The starting design is a 65-residue, three-helix minibinder that the modelling cannot place reliably on its target, a winged helix-turn-helix transcriptional regulator from Eubacteriales. Every structure and binding outcome described here is computed, not measured.

Target sequence: MKPDFRKQQHDFNAVWSQTNALYCRWAEHFGLNYITLMTLYGLDIYGSMTQKNLCDFYGFPKQTVNGVVHELAEQGYVSLRPGSKDKREKLVCLTETGAAYAKELLAPLYRAEQSVFSVLGEEKIIQMFETISAFNALMEKKLEAEE

Starting design, the initial baseline: EPERTADDLSPETLALWDRALRRVPEAAARFGFSPFYDFVFRFAPWGRRNGASERLARAVLRILA

Backbone model:
């Protein structure tokens, strides 16, 4: 029986959409909207990010990111600084208070992620990433052959 | 069971994870939003934070290329 490749692709994408829904539920658990949670997550991990980075990184609309960042700034959790390359591109940084808040808030999520990844194990995760890389390389070769 | 941290990594492995983290914003700008790449982007910081192996760091770097 030949696999239905298009159904398999559709089901695969649906699984990843469910993953994003789970992170929305984590945000609800913390009493936050998803965009606020992911903004704090990104800033805690990467130190600072421009508003453009936040939009590109998570696929968020610019106006929504601006609103979230402004609210966090009013709460004393972030500060905005001019970007080094483009001073119109504001760099969002956690304040000392914001960093402490983010670290404490996100700790249960980090622990859950660590536990899940430990159960899965590095071998399965490596195989998944290698499979994704191989898929991308093969699709690129097919595109190049059509050009 | 004992948890690994970034302090358990060799300088070479830390450099691989630092390179992966630097590539994440560029990949996001290049590929845009995707649930598929969203998982990969979340994994890179986890790997560095939890002292994941050199082999895993190289696998992440390959997907982010």
């Amino acid at each position: 029986m030949k696999p239905d490749f298009r159904k398999q692709q559709h089901d695969f994408n649906a699984v990843w959409s469910q993953t994003n829904a789970l992170y929305c539920r984590w945000a609800e658990h913390f009493g936050l909207n998803y965009i606020t949670l992911m903004t704090l997550y990104g800033l805690d991990i990467y130190g600072s990010m421009t508003q453009k980075n936040l939009c590109d990184f998570y696929g968020f609309p610019k106006q929504t990111v601006n609103g979230v960042v402004h609210e966090l700034a009013e709460q004393g959790y972030v500060s905005l600084r001019p970007g080094s390359k483009d001073k119109r591109e504001k760099l969002v940084c956690l304040t000392e208070t914001g960093a402490a808040y983010a670290k404490e808030l996100l700790a249960p999520l980090y622990r859950a992620e660590q536990s899940v990844f430990s159960v899965l194990g590095e071998e399965k995760i490596i195989q998944m990433f290698e499979t994704i890389s191989a898929f991308n390389a093969l699709m690129e070769k097919k595109l190049e052959a059509e050009e | 069971e004992p948890e690994r941290t970034a302090d358990d990594l060799s300088p070479e492995t830390l450099a691989l994870w630092d390179r992966a983290l630097r590539r994440v914003p560029e990949a996001a700008a290049r590929f845009g939003f995707s649930p598929f790449y969203d998982f990969v982007f979340r994994f890179a910081p986890w790997g560095r934070r939890n002292g994941a192996s050199e082999r895993l760091a190289r696998a992440v770097l390959r997907i982010l290329a």

Here Arg55Asn is examined, and predicted binding to the target is diminished by it. The change replaces a long, positively charged side chain in the binder's third helix with a short, neutral amide. Neither design has a dependable pose, so contacts cannot explain the difference. Arg55 stays.

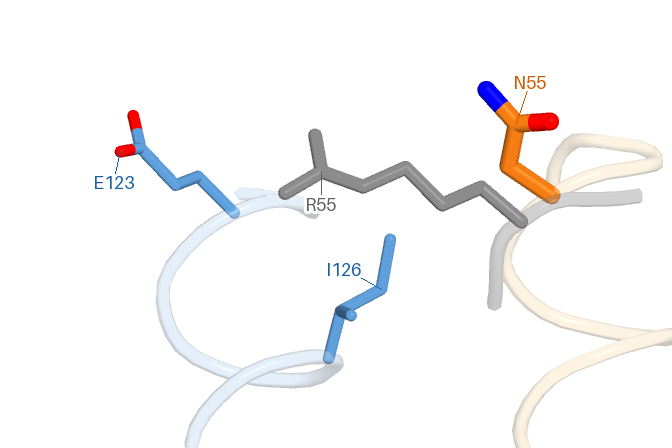
Arg55Asn near target Glu123 and Ile126, with the old side chain in gray, the new one in orange and target residues in blue. Here and below, any dashes link polar atoms that lie close in one sampled model; a bond that most other predictions lack is treated as absent in the text.

What Pro45Ser and Asn50Ser produce together is tighter predicted binding. Both lie in the second helix, and the binder now takes up a defined position. Ser45 hydrogen-bonds to target Tyr41 and rests against target Ile45, while Ser50 only grazes target Gln114. Removing a proline may let the helix form more regularly, although neither change is tested alone. Both enter the baseline.

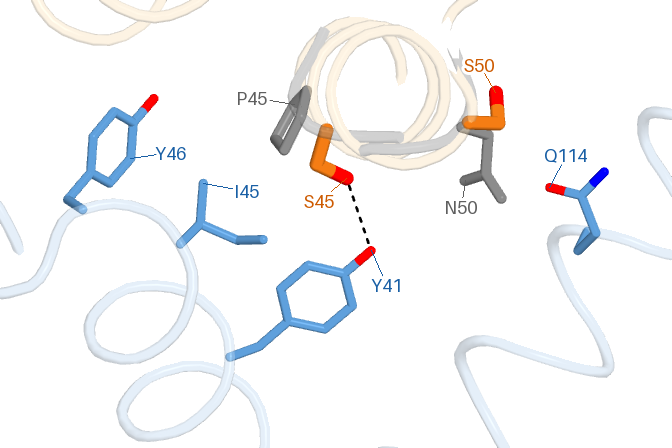
Pro45Ser and Asn50Ser with target Tyr41, Ile45, Tyr46 and Gln114.

Following Arg42Trp and Ser53Lys, the target is expected to be bound far worse than by the baseline. Arg42, in the second helix, hydrogen-bonds to target Asn20 and Tyr34 and lies against target Tyr23. Ser53, in the following loop, hydrogen-bonds to target Glu122 through both backbone and side chain. The variant has no reliable pose. A bulky indole or a long lysine could plausibly upset these polar contacts, but their effects cannot be separated, and neither is kept.

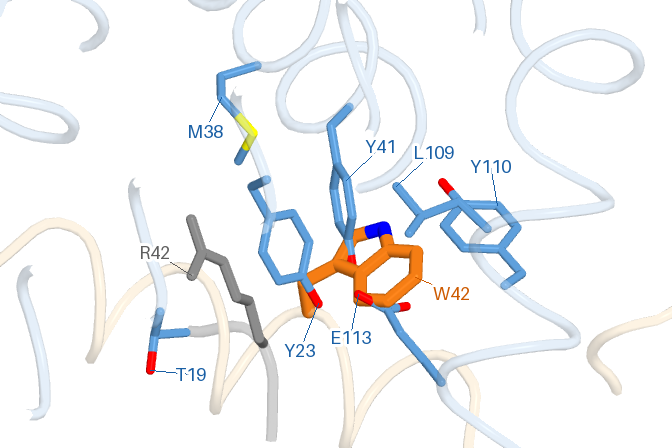
Arg42Trp, with the variant laid onto the earlier design's pose, among target residues including Tyr23, Met38, Tyr41 and Tyr110.

With Leu21Ser and Phe36Met, the binder is predicted to underperform the baseline by a wide margin. Leu21, in the first helix, sits against target Ile45 and Tyr46, and its backbone hydrogen-bonds to that tyrosine. Phe36, in the second helix, meets target Trp16 and Ile132. The variant can no longer be placed with confidence, perhaps because it gives up hydrophobic packing at one or both sites. The baseline stands.

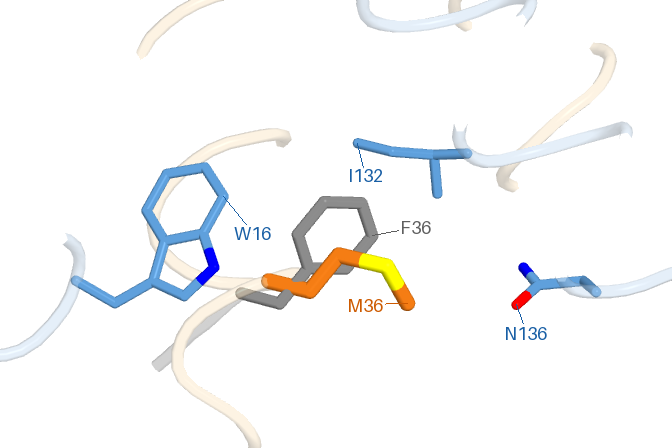
Phe36Met with target Trp16, Ile132 and Asn136.

The complex between the target and the Glu3Leu variant is modelled as about as tight as the baseline's. Glu3, in the binder's N-terminal loop, just brushes target Gln114, and leucine finds no lasting contact. Elsewhere, binder Leu21 loses its packing with target Tyr46, and binder Trp46 its hydrogen bond to target Gln114, at no evident cost. Position 3 appears peripheral and remains glutamate.

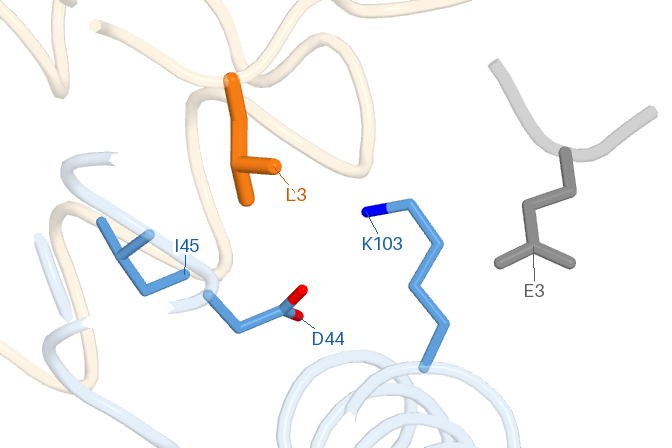
Glu3Leu, with the old binder laid onto the new pose, and target Asp44, Ile45 and Lys103.

With Ile63Leu applied, computed binding is roughly maintained. Ile63, in the third helix, lies against target Phe129, Ile132 and Ser133. Leucine misses the serine but keeps the hydrophobic partners, which probably matter more. Neighbouring binder Arg62 trades its contact with target Ser133 for a salt bridge to target Glu130. The baseline retains isoleucine.

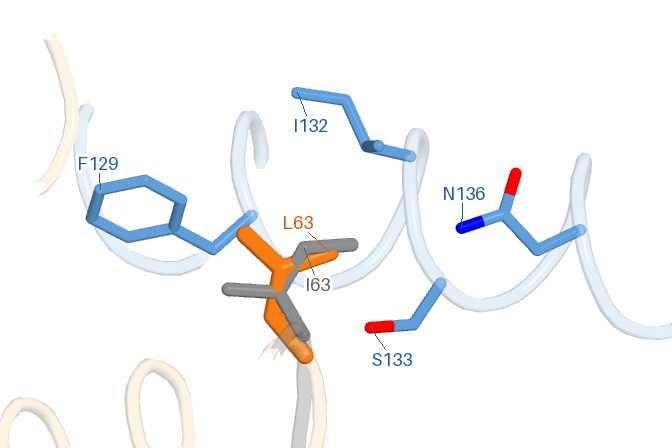
Ile63Leu with target Phe129, Ile132, Ser133 and Asn136.

Here the change is Phe33Pro, and predicted binding is enhanced by it. In the loop before the second helix, Phe33 touches target Tyr58 and Gly59, whereas proline reaches only the glycine. Nearby, binder Pro35 gains contact with target Ser17, and binder Asp38 leaves target Tyr34 and Tyr58 to pack against and hydrogen-bond with target Asn20. The benefit may come from how the start of the helix settles once the phenyl ring is gone. Pro33 joins the baseline.

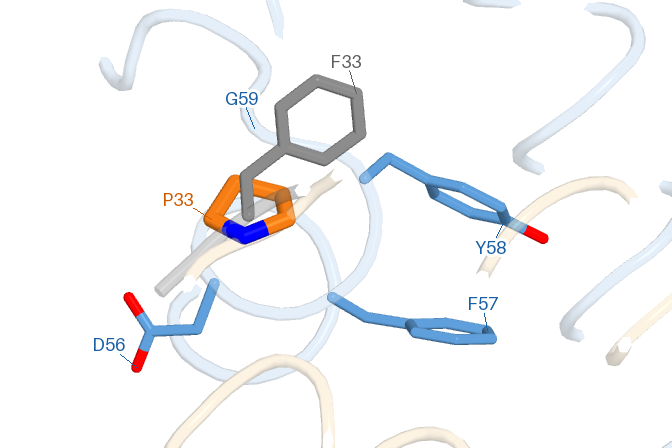
Phe33Pro with target Asp56, Phe57, Tyr58 and Gly59.

What Ile63Glu produces is far weaker predicted binding. Isoleucine's packing with target Phe129, Ile132 and Ser133 gives way to a model with no trustworthy pose. Since leucine is tolerated here, the likely problem is the cost of burying a charged carboxylate against a largely nonpolar patch. The change is dropped.

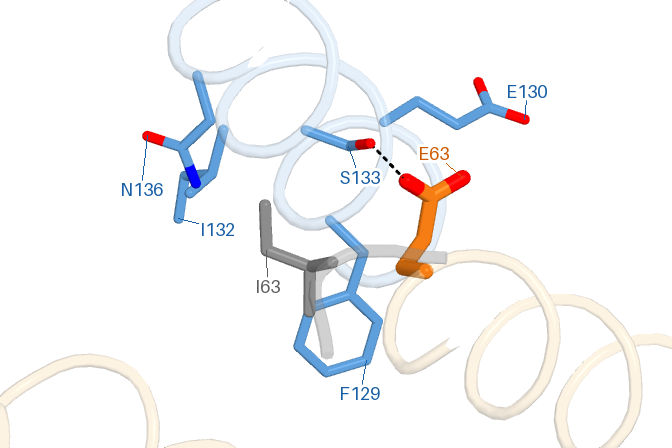
Ile63Glu with target Phe129, Glu130, Ile132, Ser133 and Asn136.

Following Trp46His, the target is expected to be bound about as well as by the baseline. Tryptophan at this second-helix position leans on target Gln114 and Phe117, and histidine does the same. The smaller ring apparently covers enough of that surface to stand in for the indole. Trp46 remains in the baseline.

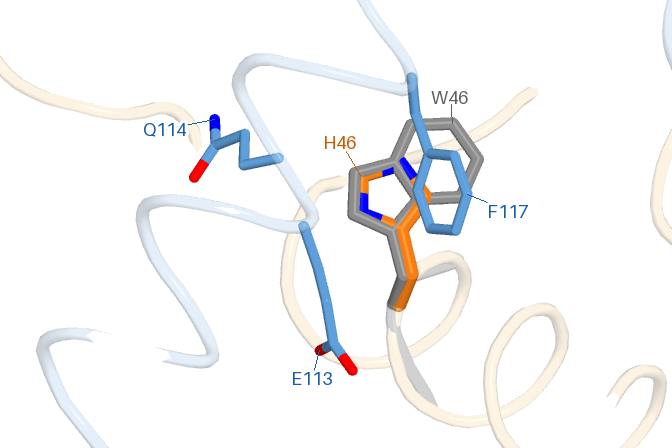
Trp46His with target Glu113, Gln114 and Phe117.

With Pro33His, the binder is predicted to perform like the baseline. Where proline touches only target Gly59, histidine also contacts target Tyr58 and hydrogen-bonds to its backbone. Gains elsewhere, including a salt bridge from binder Arg4 to target Glu122, come with losses, including the packing of binder Phe41 against target Tyr58. Because histidine does as well, proline's rigidity is unlikely to be the whole reason it is favored over phenylalanine. Pro33 stays.

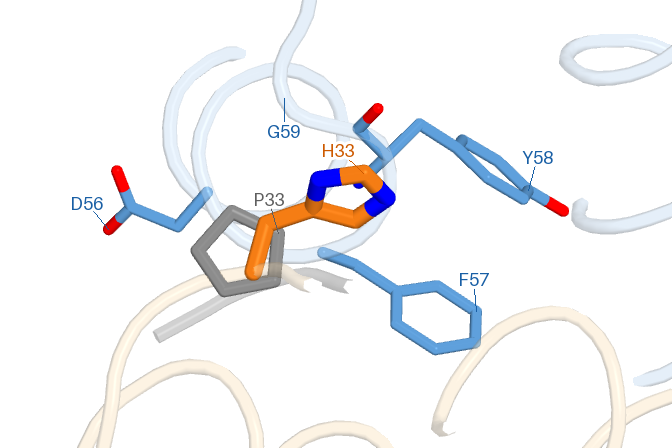
Pro33His with target Asp56, Phe57, Tyr58 and Gly59.

The complex with the variant carrying Ala28Arg and Arg49Val is modelled as less tight than the baseline's. Ala28, in the first helix, touches target Phe57; arginine adds contact with target Tyr58 and hydrogen bonds to the backbone of target Asp56 and Phe57. Along that helix, however, binder Val24 loses target Phe57, and binder Leu21 loses target Ile45 and its backbone bond to target Tyr46. In the second helix, Arg49 lies against target Tyr110 and forms a salt bridge with target Glu113, while valine merely skims target Ile45. Either the lost charge pair or the disturbed first helix could be responsible, and neither change is kept.

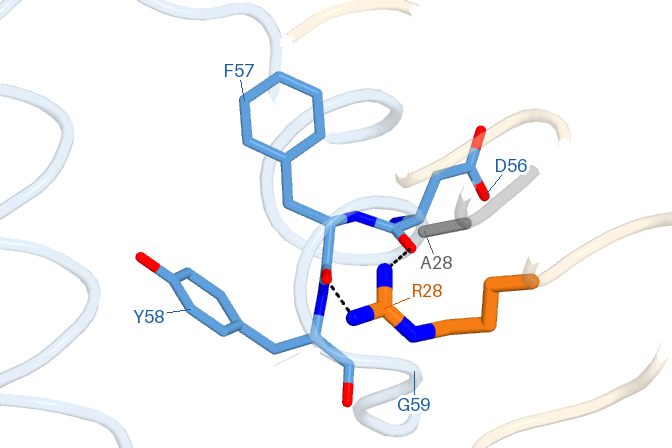
Ala28Arg with target Asp56, Phe57, Tyr58 and Gly59.

With Pro35Val applied, computed binding is reduced. Pro35, at the start of the second helix, rests on target Trp16 and Ser17. Valine keeps the tryptophan but exchanges the serine for target Asn20, against which binder Asp38 no longer packs. Proline often suits the first turn of a helix, and a branched valine may fit this spot less well. The baseline keeps Pro35.

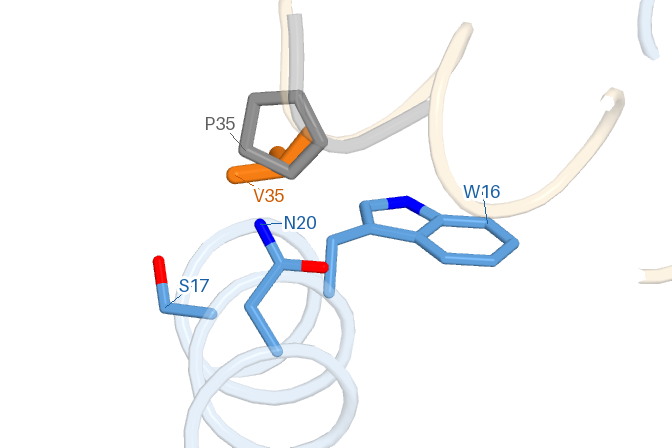
Pro35Val with target Trp16, Ser17 and Asn20.

Here Leu21Phe and Ala52Gly are examined together, and predicted binding is diminished. Phenylalanine preserves leucine's contact with target Ile45 and backbone hydrogen bond to target Tyr46, and adds packing against that tyrosine. Binder position 52, in the loop before the third helix, hardly reaches target Glu122 with either residue. Binder Arg42 loses contact with target Met38, but the contacts offer no clear explanation. A looser loop or an oversized ring is possible, and both changes are dropped.

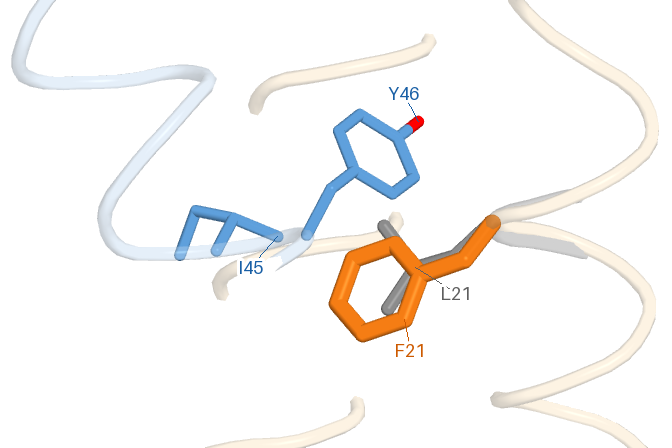
Leu21Phe with target Ile45 and Tyr46.

What Ala28Phe and Arg49Val produce is far weaker predicted binding. The baseline has Ala28 against target Phe57 and Arg49 engaging target Tyr110 and Glu113, but the variant has no dependable placement. The same valine paired with Ala28Arg costs less, which suggests that a rigid phenyl ring is harder to accommodate at position 28 than a flexible arginine, at least alongside Val49. The baseline is unchanged.

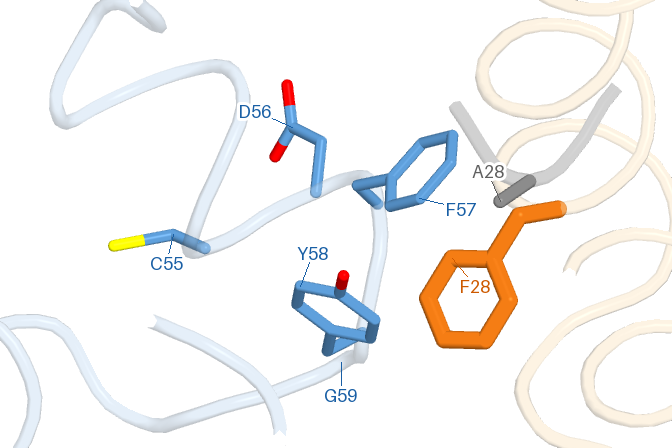
Ala28Phe with target Cys55, Asp56, Phe57, Tyr58 and Gly59.

Following Phe43Val, the target is expected to be bound far better than by the baseline. At this second-helix position, both side chains contact target Phe117, Ile125 and Phe129. With valine, binder Phe36 and Val40 also reach target Phe129, and binder Arg4 forms a salt bridge with target Glu122, although binder Arg42 loses target Met38. The smaller side chain probably relieves crowding and lets its neighbours close onto the hydrophobic patch. Val43 is carried forward.

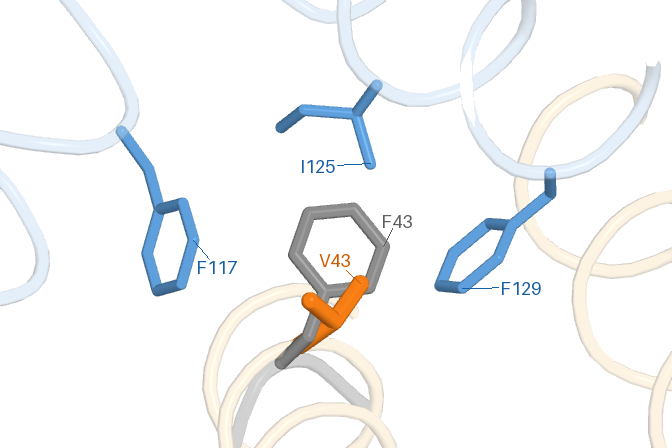
Phe43Val with target Phe117, Ile125 and Phe129.

With Ser50Gln, the binder is predicted to perform much like the baseline. Serine, at the end of the second helix, scarcely reaches target Gln114, whereas the longer glutamine packs against it. Binder Ser45 also picks up a hydrogen bond to target Tyr41. These additions seem to be worth little, perhaps because the polar groups are as well satisfied by water. Ser50 stays.

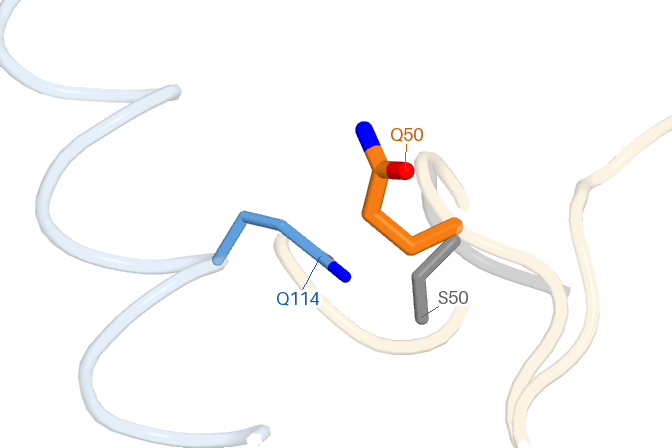
Ser50Gln with target Gln114.

The complex between the target and the Trp46Tyr variant is modelled as about as tight as the baseline's. Tyrosine keeps the packing with target Gln114 and Phe117 but lacks tryptophan's hydrogen bond to that glutamine. Binder Ser45 gains a hydrogen bond to target Tyr41 and binder Ala59 meets target Ile126, while the salt bridge from binder Arg4 to target Glu122 is lost. As with histidine, an aromatic ring appears to be sufficient. Trp46 is retained.

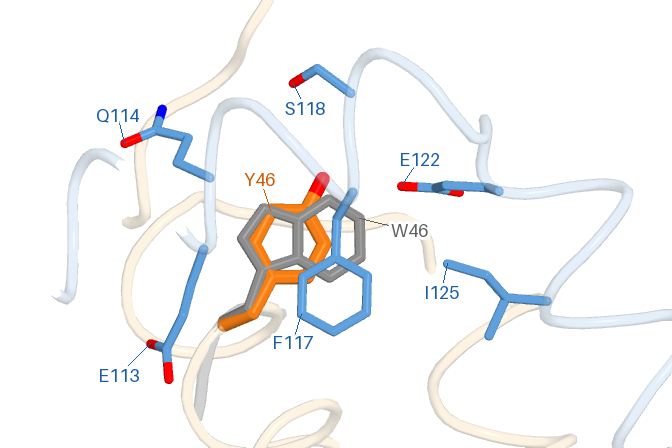
Trp46Tyr among target residues including Gln114, Phe117, Glu122 and Ile125.

The best design overall carries Phe33Pro, Phe43Val, Pro45Ser and Asn50Ser. It has a confidently modelled interface and is predicted to bind far better than the starting design.

Final sequence: EPERTADDLSPETLALWDRALRRVPEAAARFGPSPFYDFVFRVASWGRRSGASERLARAVLRILA

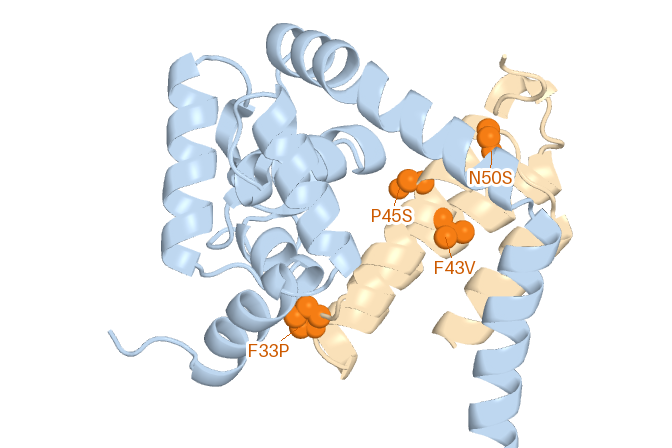
The whole final complex, with the target in pale blue, the binder in pale orange and the side chains that differ from the start as orange spheres.

The predictions favor a binder whose second helix carries most of the interface, with well-fitted nonpolar side chains over target Phe117, Ile125, Phe129 and Ile132. Binder Phe36, Phe39, Val40 and Val43 cover this patch, joined by Leu56, Val60 and Ile63 from the third helix. Valine is strongly preferred to phenylalanine at position 43, and position 63 accepts isoleucine or leucine. Another patch, target Ile45, Tyr46 and Phe57, is covered by binder Leu21, Val24, Pro25, Ala28 and Phe41.

Around these patches, the models favor matched polar groups. Binder Asp38 and Arg42 hydrogen-bond to target Asn20, and binder Ser53 to target Glu122, while binder Arg49, Arg4 and Arg55 pair with target Glu113, Glu122 and Glu123 respectively. On the binder, position 33 does better with proline or histidine than with phenylalanine, position 35 prefers proline to valine, and position 46 takes tryptophan, histidine or tyrosine. Serines at 45 and 50 are favored as a pair over proline and asparagine, with glutamine equally acceptable at 50.

The predictions argue against phenylalanine at binder position 43, glutamate at 63 and asparagine at 55. They also discourage enlarging Ala28 or replacing Leu21, Phe36, Arg42, Arg49, Ala52 or Ser53, although that evidence comes only from paired changes.